The target was a RimJ/RimL family protein N-acetyltransferase from Agrobacterium.

Target sequence: MADFVAKGLGLDIHDMAPFTAIGFEIGGQLVAGVVYNNFRTHDIQLTAFSTDNRWLSKNSLRTIFSYPYIQLGCVRTTAVTGRANKRTRKLLRGLGYKLEGVHPKAVDGKQTAISYGMVREDCRWIT

Starting minibinder sequence: QILRTEETVSPDGREIARRQRVRDENGREYDVITETLLSPADVDGALARMRSMSRAEARAYLARHMPPLSERQRDRLLELRDQ

Here is the predicted structure of the unmutated complex.
Amino acid sequence: MADFVAKGLGLDIHDMAPFTAIGFEIGGQLVAGVVYNNFRTHDIQLTAFSTDNRWLSKNSLRTIFSYPYIQLGCVRTTAVTGRANKRTRKLLRGLGYKLEGVHPKAVDGKQTAISYGMVREDCRWIT
Amino acid sequence: QILRTEETVSPDGREIARRQRVRDENGREYDVITETLLSPADVDGALARMRSMSRAEARAYLARHMPPLSERQRDRLLELRDQ
């Protein structure tokens, strides 16, 4: 299942360890997944992939965000994606993430990465 | 709501896989799958450090220094320490 997220984004999942991944499956088919890594006590990084964003309901979003904010006690989360990944950037903004940084060549030594953050009190999915 | 939970922890304590069947407020059913993978170095280091502790101290150590672990994964690591 973490492999689903990694393959969707062209990543090697073993390079992301240690991690926790949460996936959502309907009718035996994975439709969305989130990998959490780079745990730093107060922050953790999320990497998400979905074949259909309409599956991301309030219930599934509560599951996704309760893990870092409630279970792990993080006060913020970080999401990173490529600048050219307009679909993911739109999704992150819709979830409540705000742009925090621009990182030239950070994706793969060539492509620019954009970092987003959301503090716990701004997260509407855990209420 | 959670209808069913199945969970496995690998013999070396580094991998946990969980599958939960859930039903949402609209009556839709789906599976939530959770996977955790620890680095081998972190596990070996934790086991080495815990060997000089009591079991209670080792459990507290895991909770303090490896908080992302599931309860079953922590229990498995304590079992490996006891060996």

All structures and all effects on binding were computed with a model rather than measured.

The first round introduced E35Y in the binder's third strand, where Glu35 lay against target Met1 and hydrogen-bonded to the backbone of Met1 and Ala2. The calculation favored the edit, and this design became the reference for further changes. Tyr35 gave up those hydrogen bonds but kept its backbone pairing with target Ala21 and contacted Met1, Val5, Ile13 and Phe19. An aromatic ring probably suited this hydrophobic patch better than a carboxylate did.

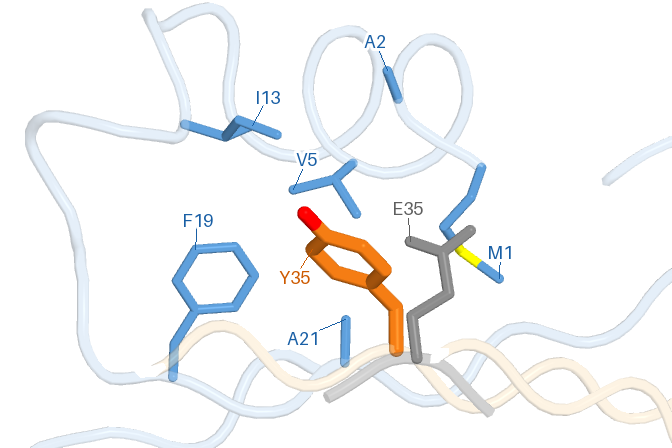
E35Y, with the old side chain in gray, the new one in orange, and target Met1, Ala2, Val5, Ile13, Phe19 and Ala21 in blue. Throughout, dashed lines are the polar contacts of just the one model drawn; the text goes by what most predictions agree on, which may be fewer bonds.

Round two tested D31E on the same strand. Asp31 paired through its backbone with target Glu25, bringing two negative side chains close together. Predicted binding was essentially unchanged, and the reference stood. Glu31 preserved both the backbone bond and the proximity of like charges, so any repulsion presumably remained.

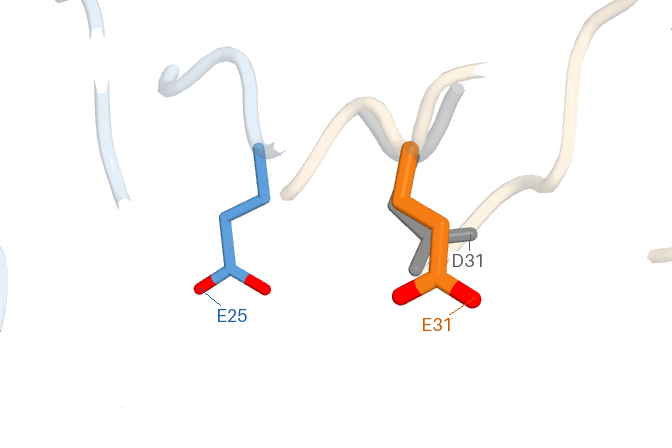
D31E beside target Glu25.

Round three combined T34Q/L37W/S39Y. In the third strand, Thr34 grazed target residues Thr20 to Ile22, while Leu37 rested on target His14, Ala17 and Phe19 and paired with the Phe19 backbone. Ser39, in the following loop, lightly touched target Ala17 and Pro18. The combination was strongly disfavored by the calculation and was dropped. No reliable binding pose emerged; three larger side chains may have crowded the interface, but none could be blamed individually.

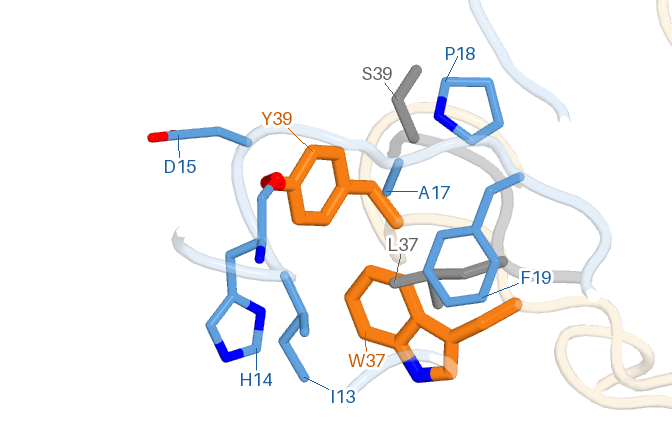
L37W and S39Y near target His14, Ala17, Pro18 and Phe19.

In round four, L37I replaced that leucine, which lay against target His14, Ala17 and Phe19, with its isomer. The calculation had no clear preference, so leucine stayed. Ile37 retained the backbone bond and the contacts with target Ala17 and Phe19 but lost His14, suggesting that the histidine contact contributed little.

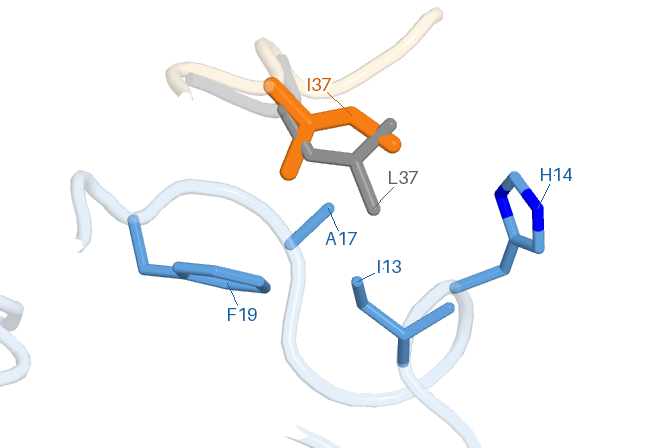
L37I with target Ile13, His14, Ala17 and Phe19.

Round five made I33H in the third strand, where Ile33 contacted target Met1 and Glu25 and shared a backbone hydrogen bond with Gly23. The edit was predicted neither to strengthen nor to weaken binding and was not kept. His33 maintained the pairing, touched target Met1, Gly23 and Leu30, and hydrogen-bonded to target Glu25, against which binder Asp31 now also settled. The cost of removing water from a polar ring may have offset these additions.

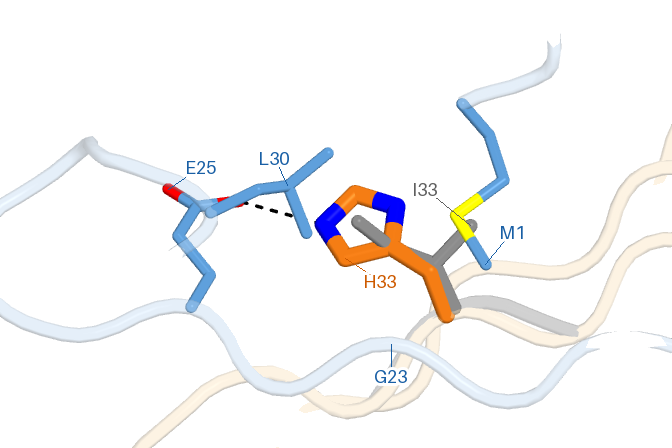
I33H among target Met1, Gly23, Glu25 and Leu30.

Round six examined T36F, at a third-strand threonine that hydrogen-bonded to target Thr20. It was predicted to weaken binding greatly, and threonine was retained. Phe36 lay against target Thr20 without the hydrogen bond. The bulk of the ring was a plausible cause, although this round alone could not separate added size from lost polarity.

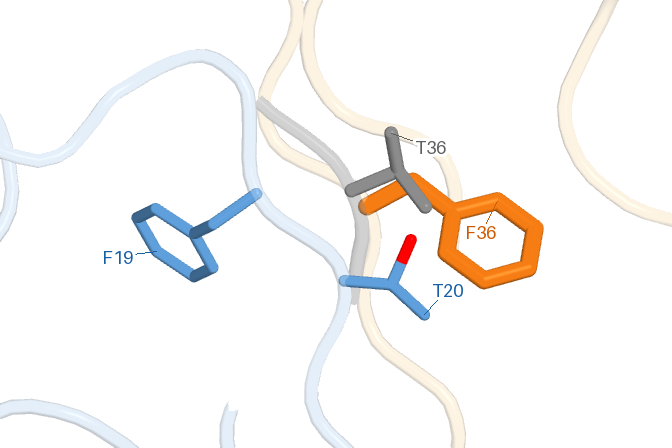
T36F beside target Phe19 and Thr20.

Round seven moved to the binder's second strand with D24F, where Asp24 made only marginal contact with target Asn59. The calculation disfavored the edit, leaving the reference in place. The new ring made fuller contact with Asn59, but a polar amide probably offered little reward for so large a hydrophobic group.

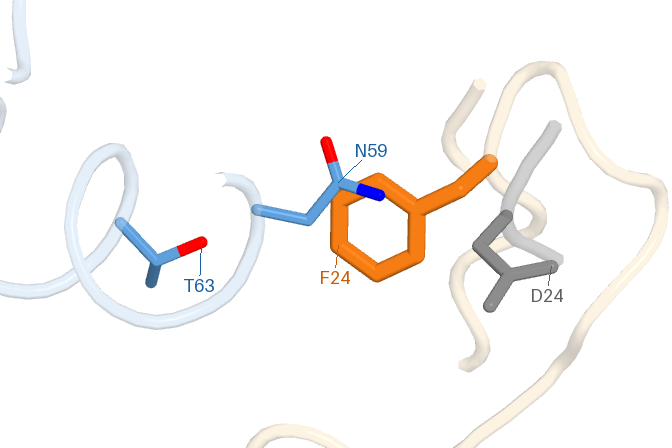
D24F near target Asn59 and Thr63.

V32F/Y35I/S39M followed in round eight. Val32, in the third strand, sat against target Phe24; Tyr35 covered the target's Met1, Val5, Ile13 and Phe19; and Ser39 brushed target Ala17 and Pro18. A large weakening of binding was predicted, and the set was discarded. The model could not place this binder with confidence. Loss of the tyrosine ring and crowding at position 32 were both plausible causes, but neither was isolated.

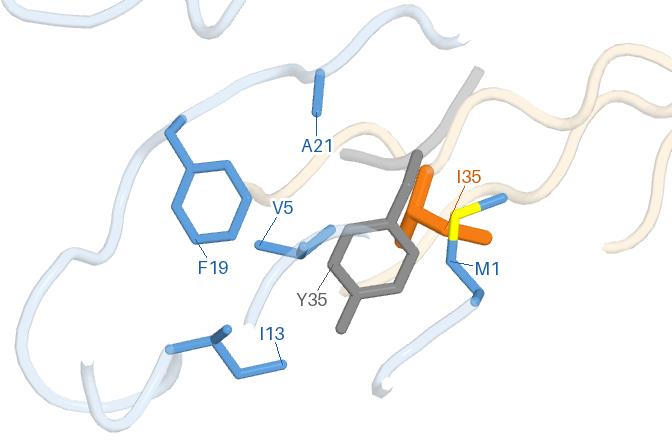
Y35I, with the variant laid onto the earlier design's pose, near target Met1, Val5, Ile13, Phe19 and Ala21.

Round nine applied E25Y/D31V. The binder's own Glu25, in a loop, skimmed target Asn59, while Asp31 paired with the like-charged Glu25 of the target. The pair was disfavored by the calculation and set aside. Tyr25 still hardly reached target Asn59, and Val31 kept the backbone bond while removing the opposing negative charge. These contacts did not explain the decline.

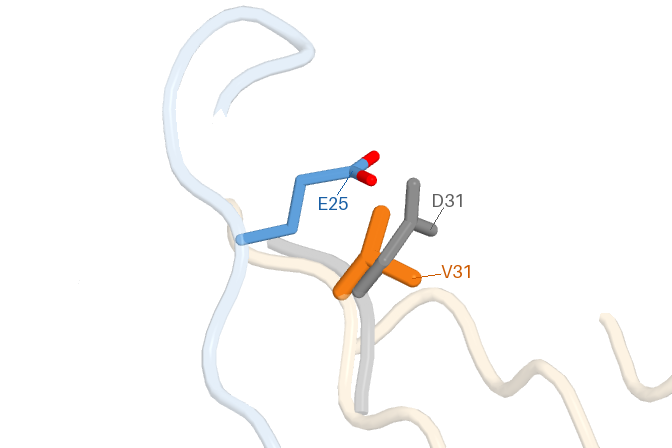
D31V beside target Glu25.

Round ten brought together E15D/L37F/P67D. Glu15, in the second strand, just reached target His14; Leu37 contacted target His14, Ala17 and Phe19; and the loop residue Pro67 rested on target Phe39. The calculation strongly disfavored the set, which was not adopted. Asp15 had no persistent target contact, whereas Phe37 and Asp67 kept their predecessors' partners. A charge beside the target's Phe39 ring, the loss of proline's rigidity or extra bulk at position 37 could each have been responsible.

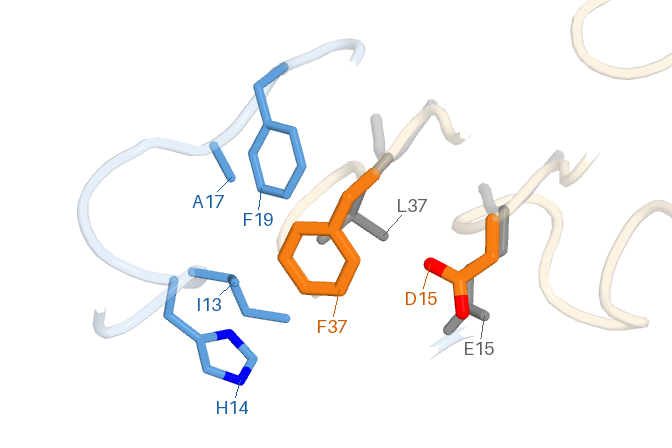
L37F and E15D with target Ile13, His14, Ala17 and Phe19.

In round eleven, the edits were R14E/R19M/I33M. The binder's loop residue Arg14 grazed target His14 and Ala17, Arg19 in its second strand formed a salt bridge with target Glu25, and Ile33 touched target Met1 and Glu25. Together the edits were predicted to weaken binding sharply, and the reference held. Met33 preserved the isoleucine's contacts, but Glu14 and Met19 no longer engaged the target steadily. Losing the salt bridge was a likely contributor, though it was not tested alone.

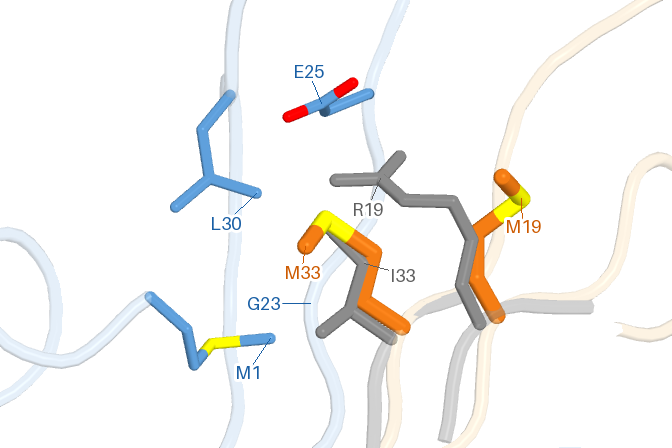
I33M and R19M near target Met1, Gly23, Glu25 and Leu30.

Round twelve tested I33L/P68Q. Ile33 lay against target Met1 and Glu25, and Pro68, in a binder loop, against target Leu72. The pair was predicted to strengthen binding and entered the reference. Leu33 kept target Met1 and the backbone bond to Gly23 but lost Glu25. Gln68 only brushed target Phe39, Tyr67, Gln71 and Leu72, while neighboring Pro67 gained a backbone hydrogen bond to target Gln71. Removing a proline may have let the loop settle into that bond, although a better fit of leucine was also possible.

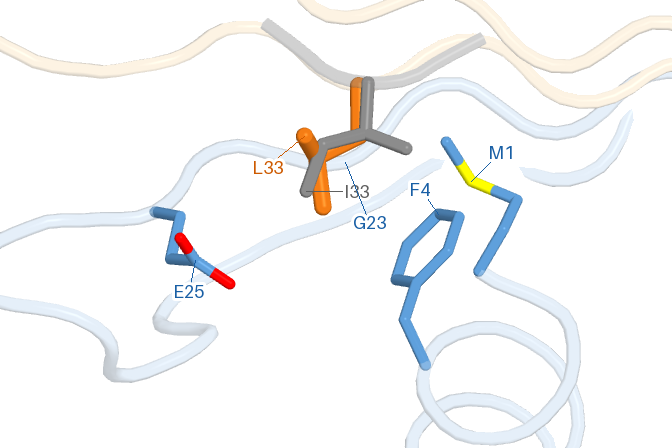
I33L among target Met1, Phe4, Gly23 and Glu25.

Round thirteen introduced I16M/D42Q/R72A. Asp42, in the binder's first helix, lightly touched target Pro18; Ile16 in the second strand and Arg72 in the third helix had no lasting target contacts. The calculation favored the combination, and all three edits were carried forward. Gln42 now rested on target Pro18, Met16 and Ala72 remained disengaged, and binder Arg28 lost its contact with target Trp55. A longer, neutral side chain plausibly suited the proline ring better, but indirect effects of the other two edits could not be excluded.

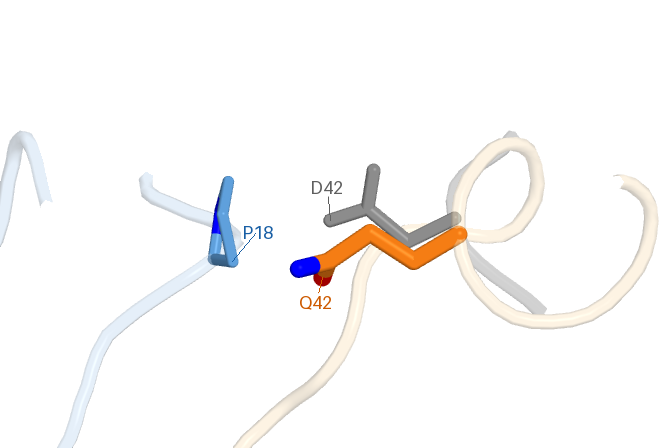
D42Q beside target Pro18.

Round fourteen returned, with T36L, to the threonine that hydrogen-bonded to target Thr20. Predicted binding stayed about level, and the reference was unchanged. Leu36 made only glancing contacts with target Phe19, Thr20 and Tyr67. The hydrogen bond thus appeared dispensable, pointing to the size or shape of phenylalanine as the difficulty in round six.

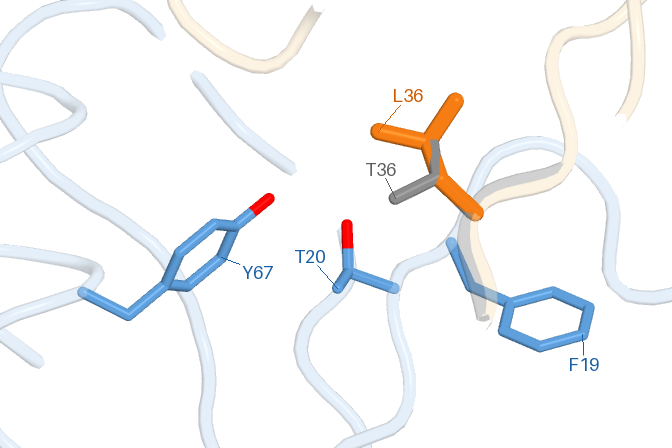
T36L with target Phe19, Thr20 and Tyr67.

In round fifteen, T36V exchanged the hydroxyl of the same threonine, the partner of target Thr20, for a methyl group. The edit was neither favored nor disfavored by the calculation and was not retained. Val36 sat against target Thr20, and binder Glu25 gained a hydrogen bond to target Asn59. Avoiding a bulky ring again seemed to matter more here than polarity.

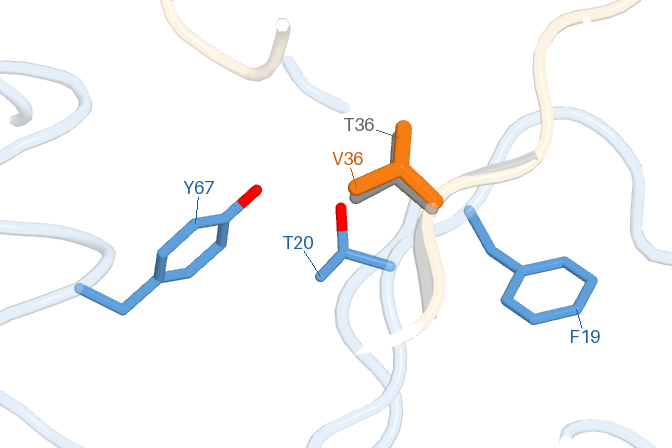
T36V with target Phe19, Thr20 and Tyr67.

Round sixteen combined D24S/L37Q. Asp24 skimmed target Asn59, and Leu37 in the current reference contacted target Ala17 and Phe19. The calculation found little difference, so neither edit was adopted. Ser24 remained marginal, Gln37 preserved the leucine's contacts and backbone bond, and binder Tyr35 additionally reached target Ala2. Glutamine's methylene groups may have stood in for leucine, unless the two edits offset one another.

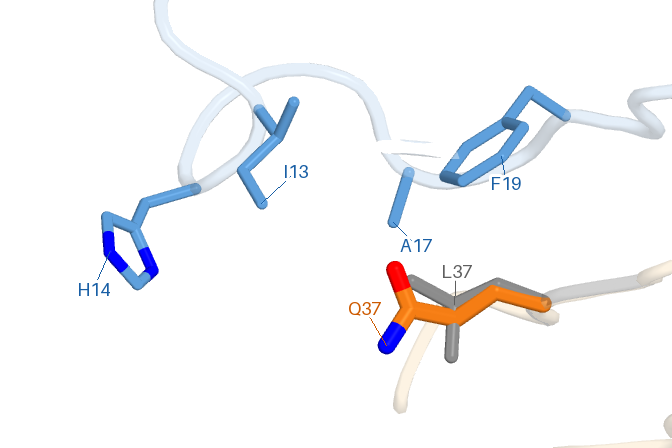
L37Q near target Ile13, His14, Ala17 and Phe19.

Round seventeen tested E15D alone, shortening the second-strand glutamate that grazed target His14. No appreciable change in binding was predicted, and the reference remained. Asp15 lost that faint contact, apparently at little cost. This suggested that the decline in round ten had come from L37F, P67D or both, although the reference had since changed.

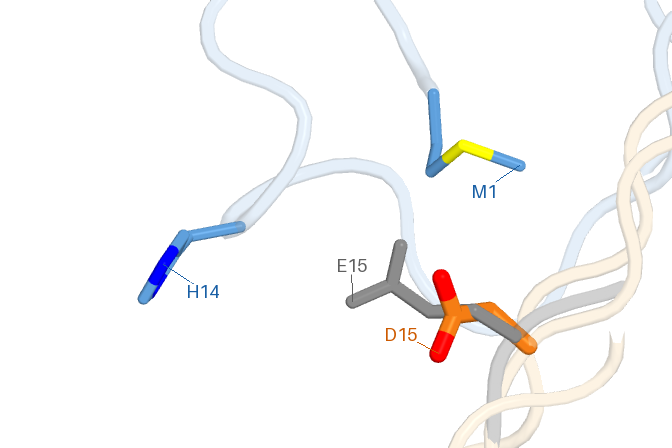
E15D with target Met1 and His14.

The best design was the reference established in round thirteen, carrying I16M/I33L/E35Y/D42Q/P68Q/R72A. The calculation strongly favored it over the starting binder, and its interface was predicted with confidence.

Final sequence: QILRTEETVSPDGREMARRQRVRDENGREYDVLTYTLLSPAQVDGALARMRSMSRAEARAYLARHMPQLSEAQRDRLLELRDQ

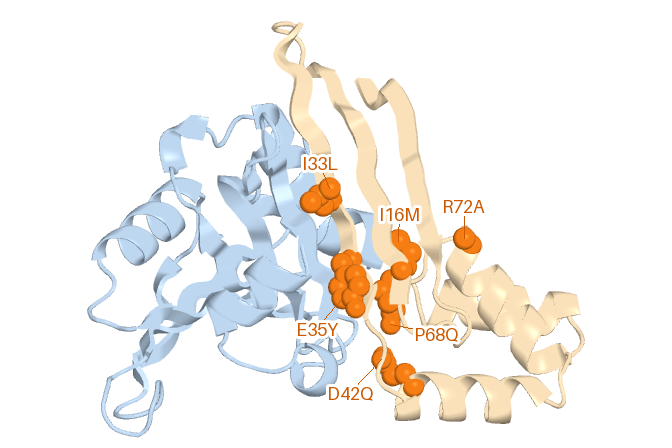
The final complex, with the target in pale blue, the binder in pale orange and the side chains that differ from the start as orange spheres.

Overall, the predictions favored a binder whose third strand paired, through the backbone at positions 31, 33, 35 and 37, with target Glu25, Gly23, Ala21 and Phe19. The clearest side-chain preference was for tyrosine at position 35, over the target's hydrophobic Met1, Ile13 and Phe19; it was the only gain traced to a single edit. Position 37 accepted leucine, isoleucine or glutamine, position 36 accepted threonine, valine or leucine, and position 33 accommodated isoleucine, histidine or leucine against target Met1. Around this strand, the favored design kept Tyr30 and Val32 on target Phe24, Arg19 in a salt bridge with target Glu25, and Pro67 against target Phe39 and Leu72 with a backbone bond to Gln71. Leu33, Gln68 and the neutral Gln42 on target Pro18 were favored only as parts of combinations.

The predictions argued against phenylalanine at binder position 24 and especially at 36. Less certainly, because the edits came in groups, they also argued against aromatic residues at positions 32 and 37 and against giving up Arg19, Tyr35 or Pro67. Additional contacts did not by themselves improve predicted binding; side chains appeared to do best when their size and chemistry matched the target surface they faced.